# Designing a minibinder against RecX

The target is regulatory protein RecX from a Gammaproteobacteria bacterium.

Target sequence: MRTRRSKLKPEQAHDPLYLRKTAMDYLARREHGEQELVRKLARRGFDAEMVETAVADLKADGLLSDIRFAEAFVNSRFRRGSGPQKIQAELRERGIDADLISVSIEAYDDQWRQRIREVREKKFGAVLPGDFRERSRQMRFLQQRGFTAEQISGVFKDE

Starting binder sequence: SEEEKETEEIKKELRERAQYRAGIYAGEVLKKAGPEAAAAELKEAAEKIKEWDKEDPEKDFDDD

Predicted structure:
Amino acid sequence: MRTRRSKLKPEQAHDPLYLRKTAMDYLARREHGEQELVRKLARRGFDAEMVETAVADLKADGLLSDIRFAEAFVNSRFRRGSGPQKIQAELRERGIDADLISVSIEAYDDQWRQRIREVREKKFGAVLPGDFRERSRQMRFLQQRGFTAEQISGVFKDE
Amino acid sequence: SEEEKETEEIKKELRERAQYRAGIYAGEVLKKAGPEAAAAELKEAAEKIKEWDKEDPEKDFDDD
């Protein structure tokens, strides 16, 4: 899908009101990570020092929050059937602090066992595999989804 | 379907949050540029929110 915004004119690149409007439009659509928003505003052509100031203001106003972004991201990926290892890697890639990543994923600690079972059953059906070649195929699928070895073992071990 | 209900609940939450945040910005515009400018911002925001509501909310994180 092609979406490109026009490059800013010099007067727009240094317009603090237009910068804040642009940033608030992004944030109205969804939560953003701090690093993500800085990159998007820089890509539009806004002045780097003005972006730093605007981002600091948005954080102070409570409109920009890595905490809320991480929570929204984990929720979205959990619903898509991603395991915790994949979610962690994706949040690291987006510059989210390691402690925040841990807390956000740990909020789902009592749900991972159920979730991995749902993901397996949706892909392969309710019946557990009868032979180890099929079991290995299913385990590789779950590993690629980002579930831990302990979580995967737990799905097949309960037999 | 349960998936359709969950998607609609997600979209409702996103729409309400977008309306609330657009209201914050419109309030800033009201202070600086008056009620006609603020009303224009709210109308623009409403049009954007209608377009976002047509999109898959799960794909937003993937298209950055």

The structures and binding effects described here, however plausible, are computed predictions rather than measurements.

## Round 1

Q: The binder's first helix changes leucine 14 to serine, arginine 17 to proline and alanine 18 to leucine. Is predicted binding up, down or flat?

A: Down, sharply, so the starting sequence remains the working design. Originally, Leu14 grazes target Arg29, Arg17 forms a salt bridge with target Glu31, and Ala18 rests on target Ala28. The variant cannot be placed reliably. Proline may disrupt the helix, but its effect is not isolated.

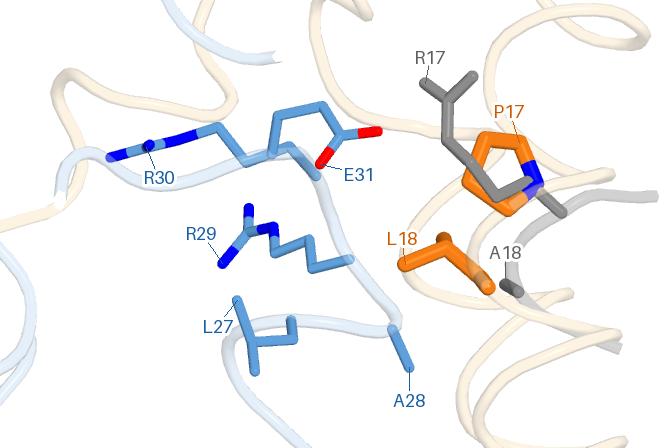
Arginine 17 to proline and alanine 18 to leucine, overlaid on the earlier pose near target Ala28 and Glu31, with old side chains gray, new ones orange and target residues blue. These views use one predicted model apiece and draw its polar contacts as dashes; the text follows the consensus of the predictions, so the two can differ.

## Round 2

Q: Which way does predicted binding move on changing binder glutamate 3 to glutamine?

A: It stays about flat. Neither side chain at this first-helix position holds a steady contact with RecX, which probably makes the charge dispensable. The replacement is not kept.

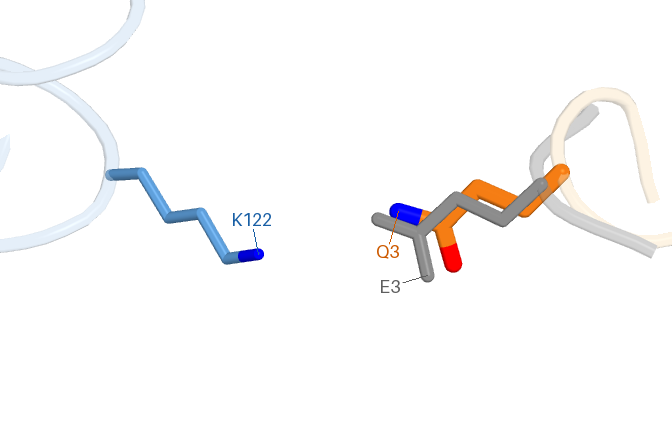
Glutamate 3 to glutamine, shown with target Lys122.

## Round 3

Q: I need a binder at least as good as the working design. Is changing alanine 18 to glycine and glutamate 55 to serine predicted to clear that bar?

A: No, it falls far short and is dropped. The variant, whose pose is uncertain, lacks the methyl group that meets target Ala28 and the loop charge that pairs with target Arg29. Either loss could matter, and glycine may also loosen the first helix.

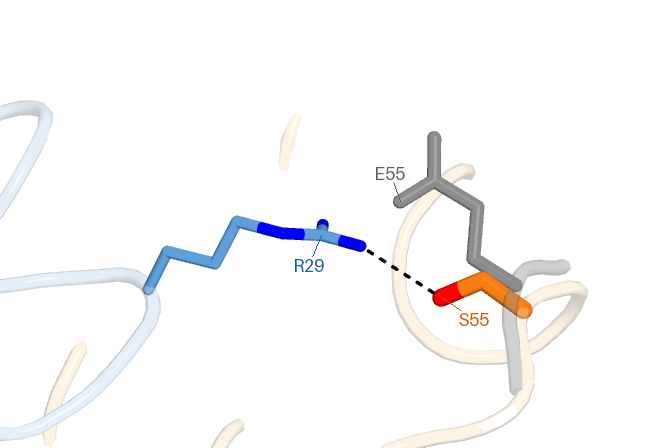
Glutamate 55 to serine, shown with target Arg29.

## Round 4

Q: Does changing binder glutamate 28 to tryptophan give stronger predicted binding?

A: No, weaker, and the working design stands. On the first helix, Glu28 lies against target Arg20 and forms a salt bridge with it. Bulky, neutral tryptophan cannot supply that charge, a plausible explanation, though the variant has no dependable pose.

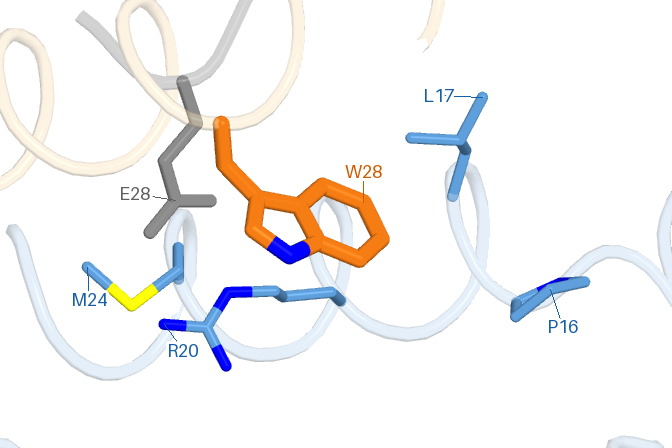
Glutamate 28 to tryptophan, near target Leu17, Arg20 and Met24.

## Round 5

Q: Is the binder predicted to be worse after changing arginine 17 to histidine?

A: No, it is far better and becomes the working design. Instead of a salt bridge to target Glu31, His17 packs against target Ala28 and Glu31 and hydrogen-bonds to the backbone of target Leu27. Binder Arg21 trades its own bond to that backbone for packing against target Leu27 and Leu63, while binder Ala18 leaves target Ala28. The compact ring seems to fit this spot better than a long, flexible charge.

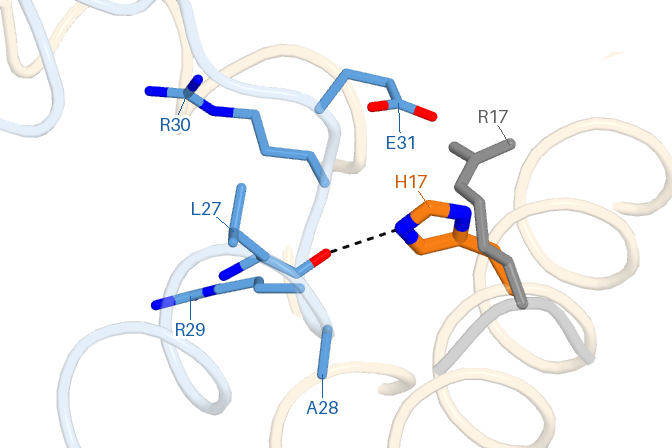
Arginine 17 to histidine, beside target Leu27, Ala28 and Glu31.

## Round 6

Q: Up, down or flat: where is modelled binding after changing binder tyrosine 25 to leucine?

A: Down, so Tyr25 stays. Both side chains reach from the first helix to target Lys21 and Met24, so those contacts alone do not explain the drop. A broad ring may cover them better. Binder Glu41 also ends up near the like-charged target Asp25.

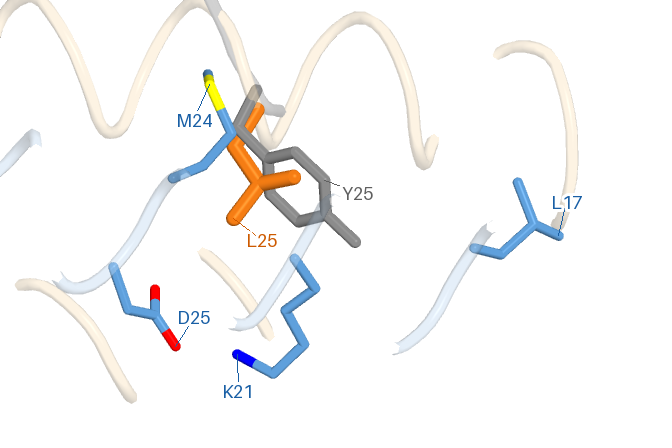
Tyrosine 25 to leucine, near target Lys21, Met24 and Asp25.

## Round 7

Q: In which direction does changing binder glutamate 28 to methionine move predicted binding?

A: Steeply downward, and Glu28 is retained. Methionine only brushes target Arg20 and Leu63, the salt bridge disappears, and binder Lys32 loses touch with target Leu17. Together with the tryptophan result, this suggests that the negative charge matters here.

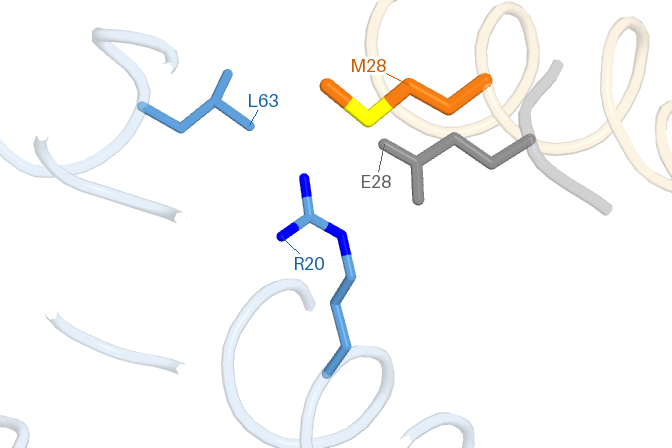
Glutamate 28 to methionine, with target Arg20 and Leu63.

## Round 8

Q: A binder variant changes arginine 21 to tyrosine, glutamate 58 to aspartate and phenylalanine 61 to methionine. Is it expected to at least match the working design?

A: Yes, it surpasses it, and all three replacements carry forward. On the first helix, Tyr21 gives up a salt bridge with target Glu31 but adds packing against target Met24. It also hydrogen-bonds to target Arg68, where arginine faces a like charge.

In the binder's loop, Asp58 keeps the bonds to target Ser76 and Arg79 with less packing, and Met61 loses contact with target Phe69 and Ser76. Binder Glu6 loses its salt bridge to target Arg79. Tyrosine looks the likeliest source of the gain, but it is not tested alone.

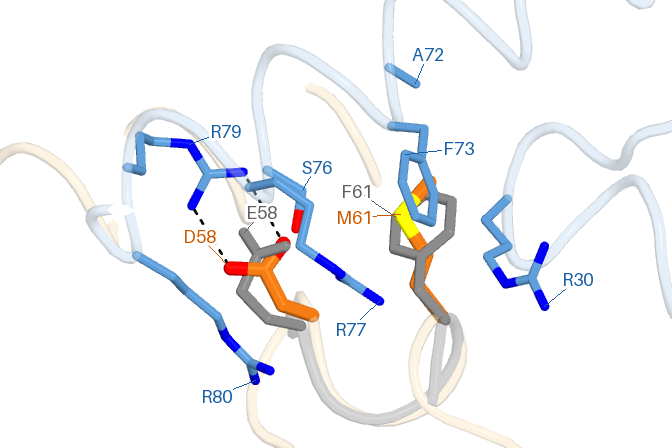
Phenylalanine 61 to methionine and glutamate 58 to aspartate, near target Phe73, Ser76 and Arg79.

## Round 9

Q: Does changing glutamate 6 to glycine and methionine 61 to glutamate make a stronger binder in the predictions?

A: No, a far weaker one, which is set aside. The pose changes, and neither position keeps a steady contact. Glu6's packing against target Arg79 is gone, as is Met61's hold on target Arg30, Ala72, Phe73 and Arg94. A carboxylate probably suits that largely nonpolar pocket poorly, though glycine in the first helix may contribute.

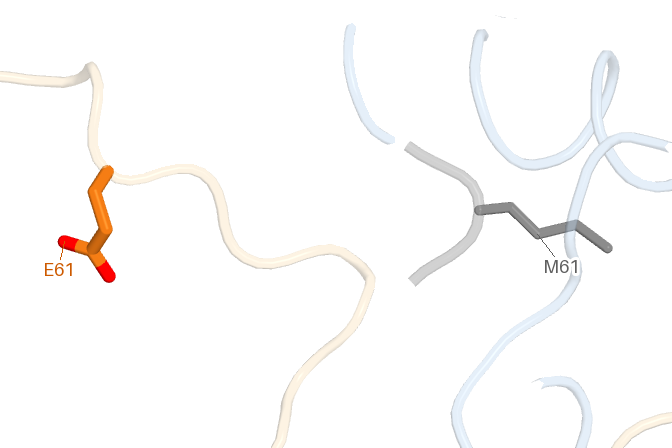
Methionine 61 to glutamate, with the old binder overlaid on the new pose and no target residue near enough to draw.

## Round 10

Q: Is predicted binding worse after changing binder isoleucine 10 to leucine and tryptophan 52 to leucine?

A: Yes, it is worse, and neither is kept. Leu10 preserves the first helix's contact with target Arg79. On the second helix, Trp52 covers target Ala28 and Arg29, whereas leucine scarcely reaches Arg29. Binder Asp60 also loses its packing against target Arg29 and its salt bridge to target Arg30. Thinner coverage of this patch may explain the decline.

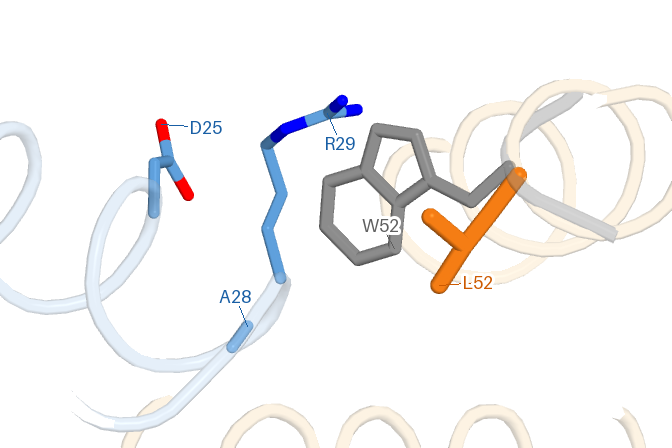
Tryptophan 52 to leucine, beside target Asp25, Ala28 and Arg29.

## Round 11

Q: The binder changes tyrosine 21 to valine, tyrosine 25 to glycine and glutamate 28 to arginine. Is computed binding up, down or flat?

A: Far down, leaving the working design unchanged. No reliable pose emerges. The first helix loses the rings that lie against target Met24, and the partner of target Arg20 reverses charge. Any of these could contribute.

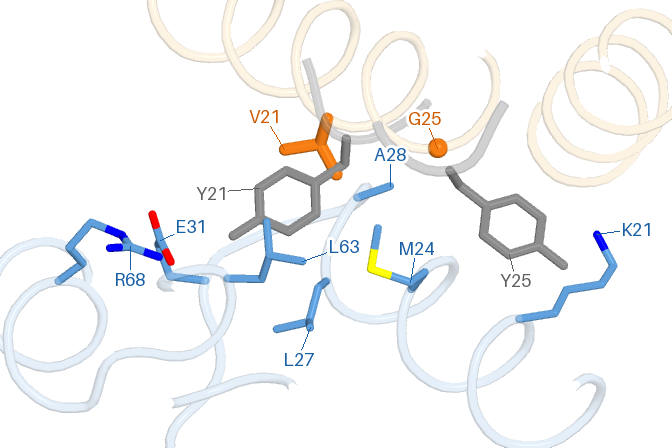
Tyrosine 21 to valine and tyrosine 25 to glycine, overlaid on the earlier pose near target Lys21, Met24 and Leu63.

## Round 12

Q: Which way does modelled binding go on changing binder tyrosine 25 to glutamate and lysine 59 to tyrosine?

A: Downward by a wide margin, so both are discarded. The variant's placement is uncertain. Lys59, in the loop, has no lasting target contact to lose, so suspicion falls on removing the ring from target Lys21 and Met24, although the two effects are not separated.

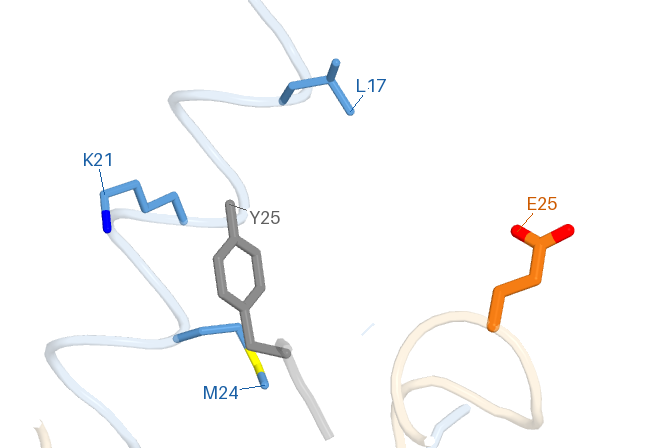
Tyrosine 25 to glutamate, overlaid on the earlier pose near target Leu17, Lys21 and Met24.

## Round 13

Q: With the working design as the bar, is changing binder aspartate 60 to isoleucine and methionine 61 to phenylalanine predicted to clear it?

A: Yes, it does better, and both loop replacements are adopted. Ile60 keeps the packing against target Arg29 and Arg30 and the backbone hydrogen bond to the latter, while binder Asp63 takes over the salt bridges to target Arg30 and Lys40. Phe61 regains target Phe69 and Ser76. Binder Asp58 swaps its hydrogen bond to target Ser76 for a backbone bond to target Arg80. A fuller pocket and the rearranged loop contacts may both help.

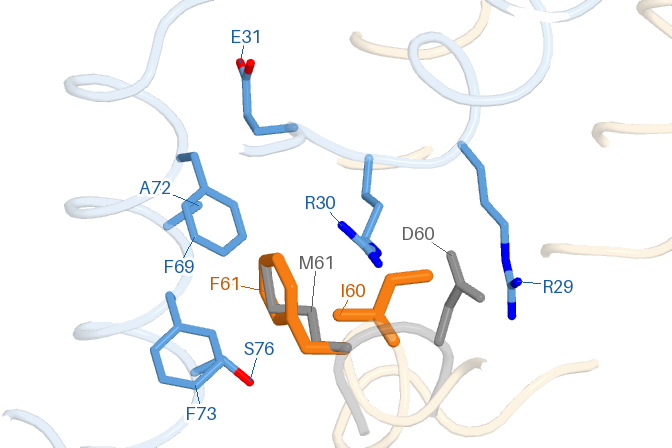
Methionine 61 to phenylalanine and aspartate 60 to isoleucine, among target Arg29, Arg30, Phe69 and Phe73.

## Round 14

Q: Is the binder predicted to be stronger after changing isoleucine 10 to leucine and tyrosine 25 to phenylalanine?

A: No, about equivalent, so the working design stays. Leu10 still meets target Arg79. Phe25 keeps target Lys21 and Met24 and adds target Leu17 and Arg20, without evident benefit. The ring apparently matters more than its hydroxyl.

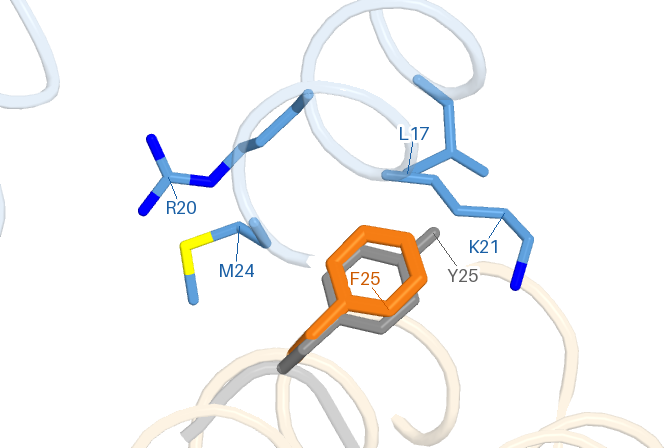
Tyrosine 25 to phenylalanine, with target Leu17, Arg20, Lys21 and Met24.

## Round 15

Q: Does predicted binding worsen on changing binder isoleucine 10 to leucine, tyrosine 25 to phenylalanine and tryptophan 52 to leucine?

A: No, it is roughly equivalent, and nothing is carried forward. Leu10 and Phe25 behave as in round 14, so Leu52 costs little here. It loses target Ala28 but packs against target Arg29, which it only skims in round 10. The need for tryptophan may depend on the surrounding binder residues.

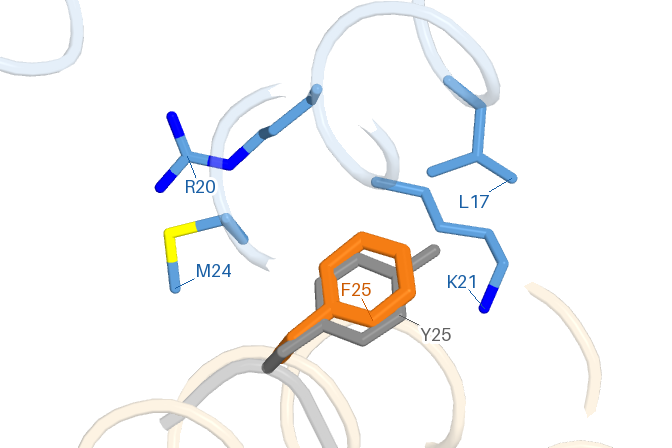
Tyrosine 25 to phenylalanine in this variant, near target Leu17, Arg20, Lys21 and Met24.

## Round 16

Q: Is predicted binding up, down or flat after changing binder leucine 14 to glutamate, tryptophan 52 to lysine and glutamate 55 to tryptophan?

A: Down, and the variant is not kept. All three positions border target Arg29. Lys52 packs against it and bonds to its backbone, but Glu14 makes no steady contact, Trp55 forfeits the salt bridge, and binder Ile60 no longer packs there. A looser grip on this arginine is a plausible cause.

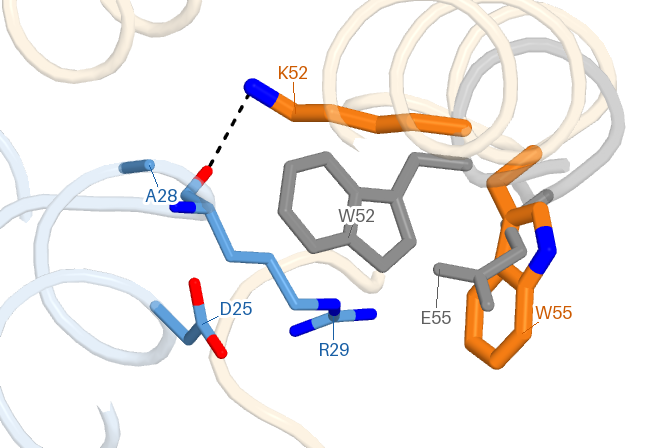
Tryptophan 52 to lysine and glutamate 55 to tryptophan, near target Asp25, Ala28 and Arg29.

## What RecX wants from a binder

The best design overall comes from round 13. It has a confidently modelled interface and is predicted to bind far better than the start, from which it differs at His17, Tyr21, Asp58 and Ile60.

Final binder sequence: SEEEKETEEIKKELREHAQYYAGIYAGEVLKKAGPEAAAAELKEAAEKIKEWDKEDPDKIFDDD

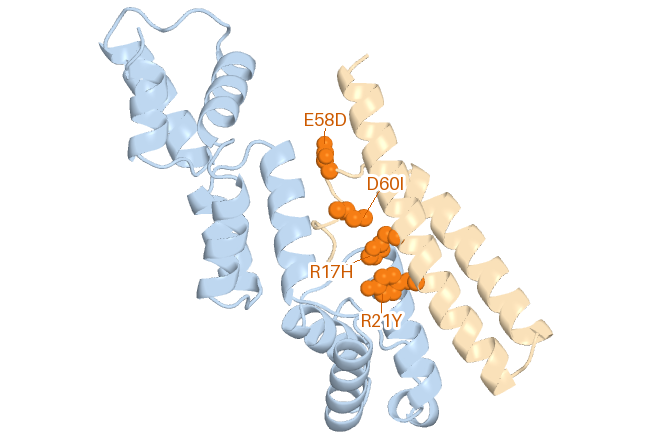
The final complex, with the target pale blue, the binder pale orange and side chains that differ from the start as orange spheres.

Along the binder's first helix, the predictions favor rings: histidine at 17 against target Leu27, Ala28 and Glu31, and tyrosine or phenylalanine at 25 over target Lys21 and Met24. They also favor glutamate at 28, opposite target Arg20. Tyrosine at 21, reaching target Leu63 and Arg68, is supported only in combination with other replacements.

In the loop, also on combined evidence, they favor isoleucine at 60 and phenylalanine at 61, the latter against target Phe69, Ala72 and Phe73. Acidic binder residues at 55, 58, 62 and 63 pair with the surrounding positive charges. Binder position 52 appears to need packing against target Arg29, from tryptophan or, in some settings, leucine.

The predictions disfavor variants that put proline or glycine in the first helix, remove the ring at 25 or the acid at 28 or 55, or place a negative charge at 61.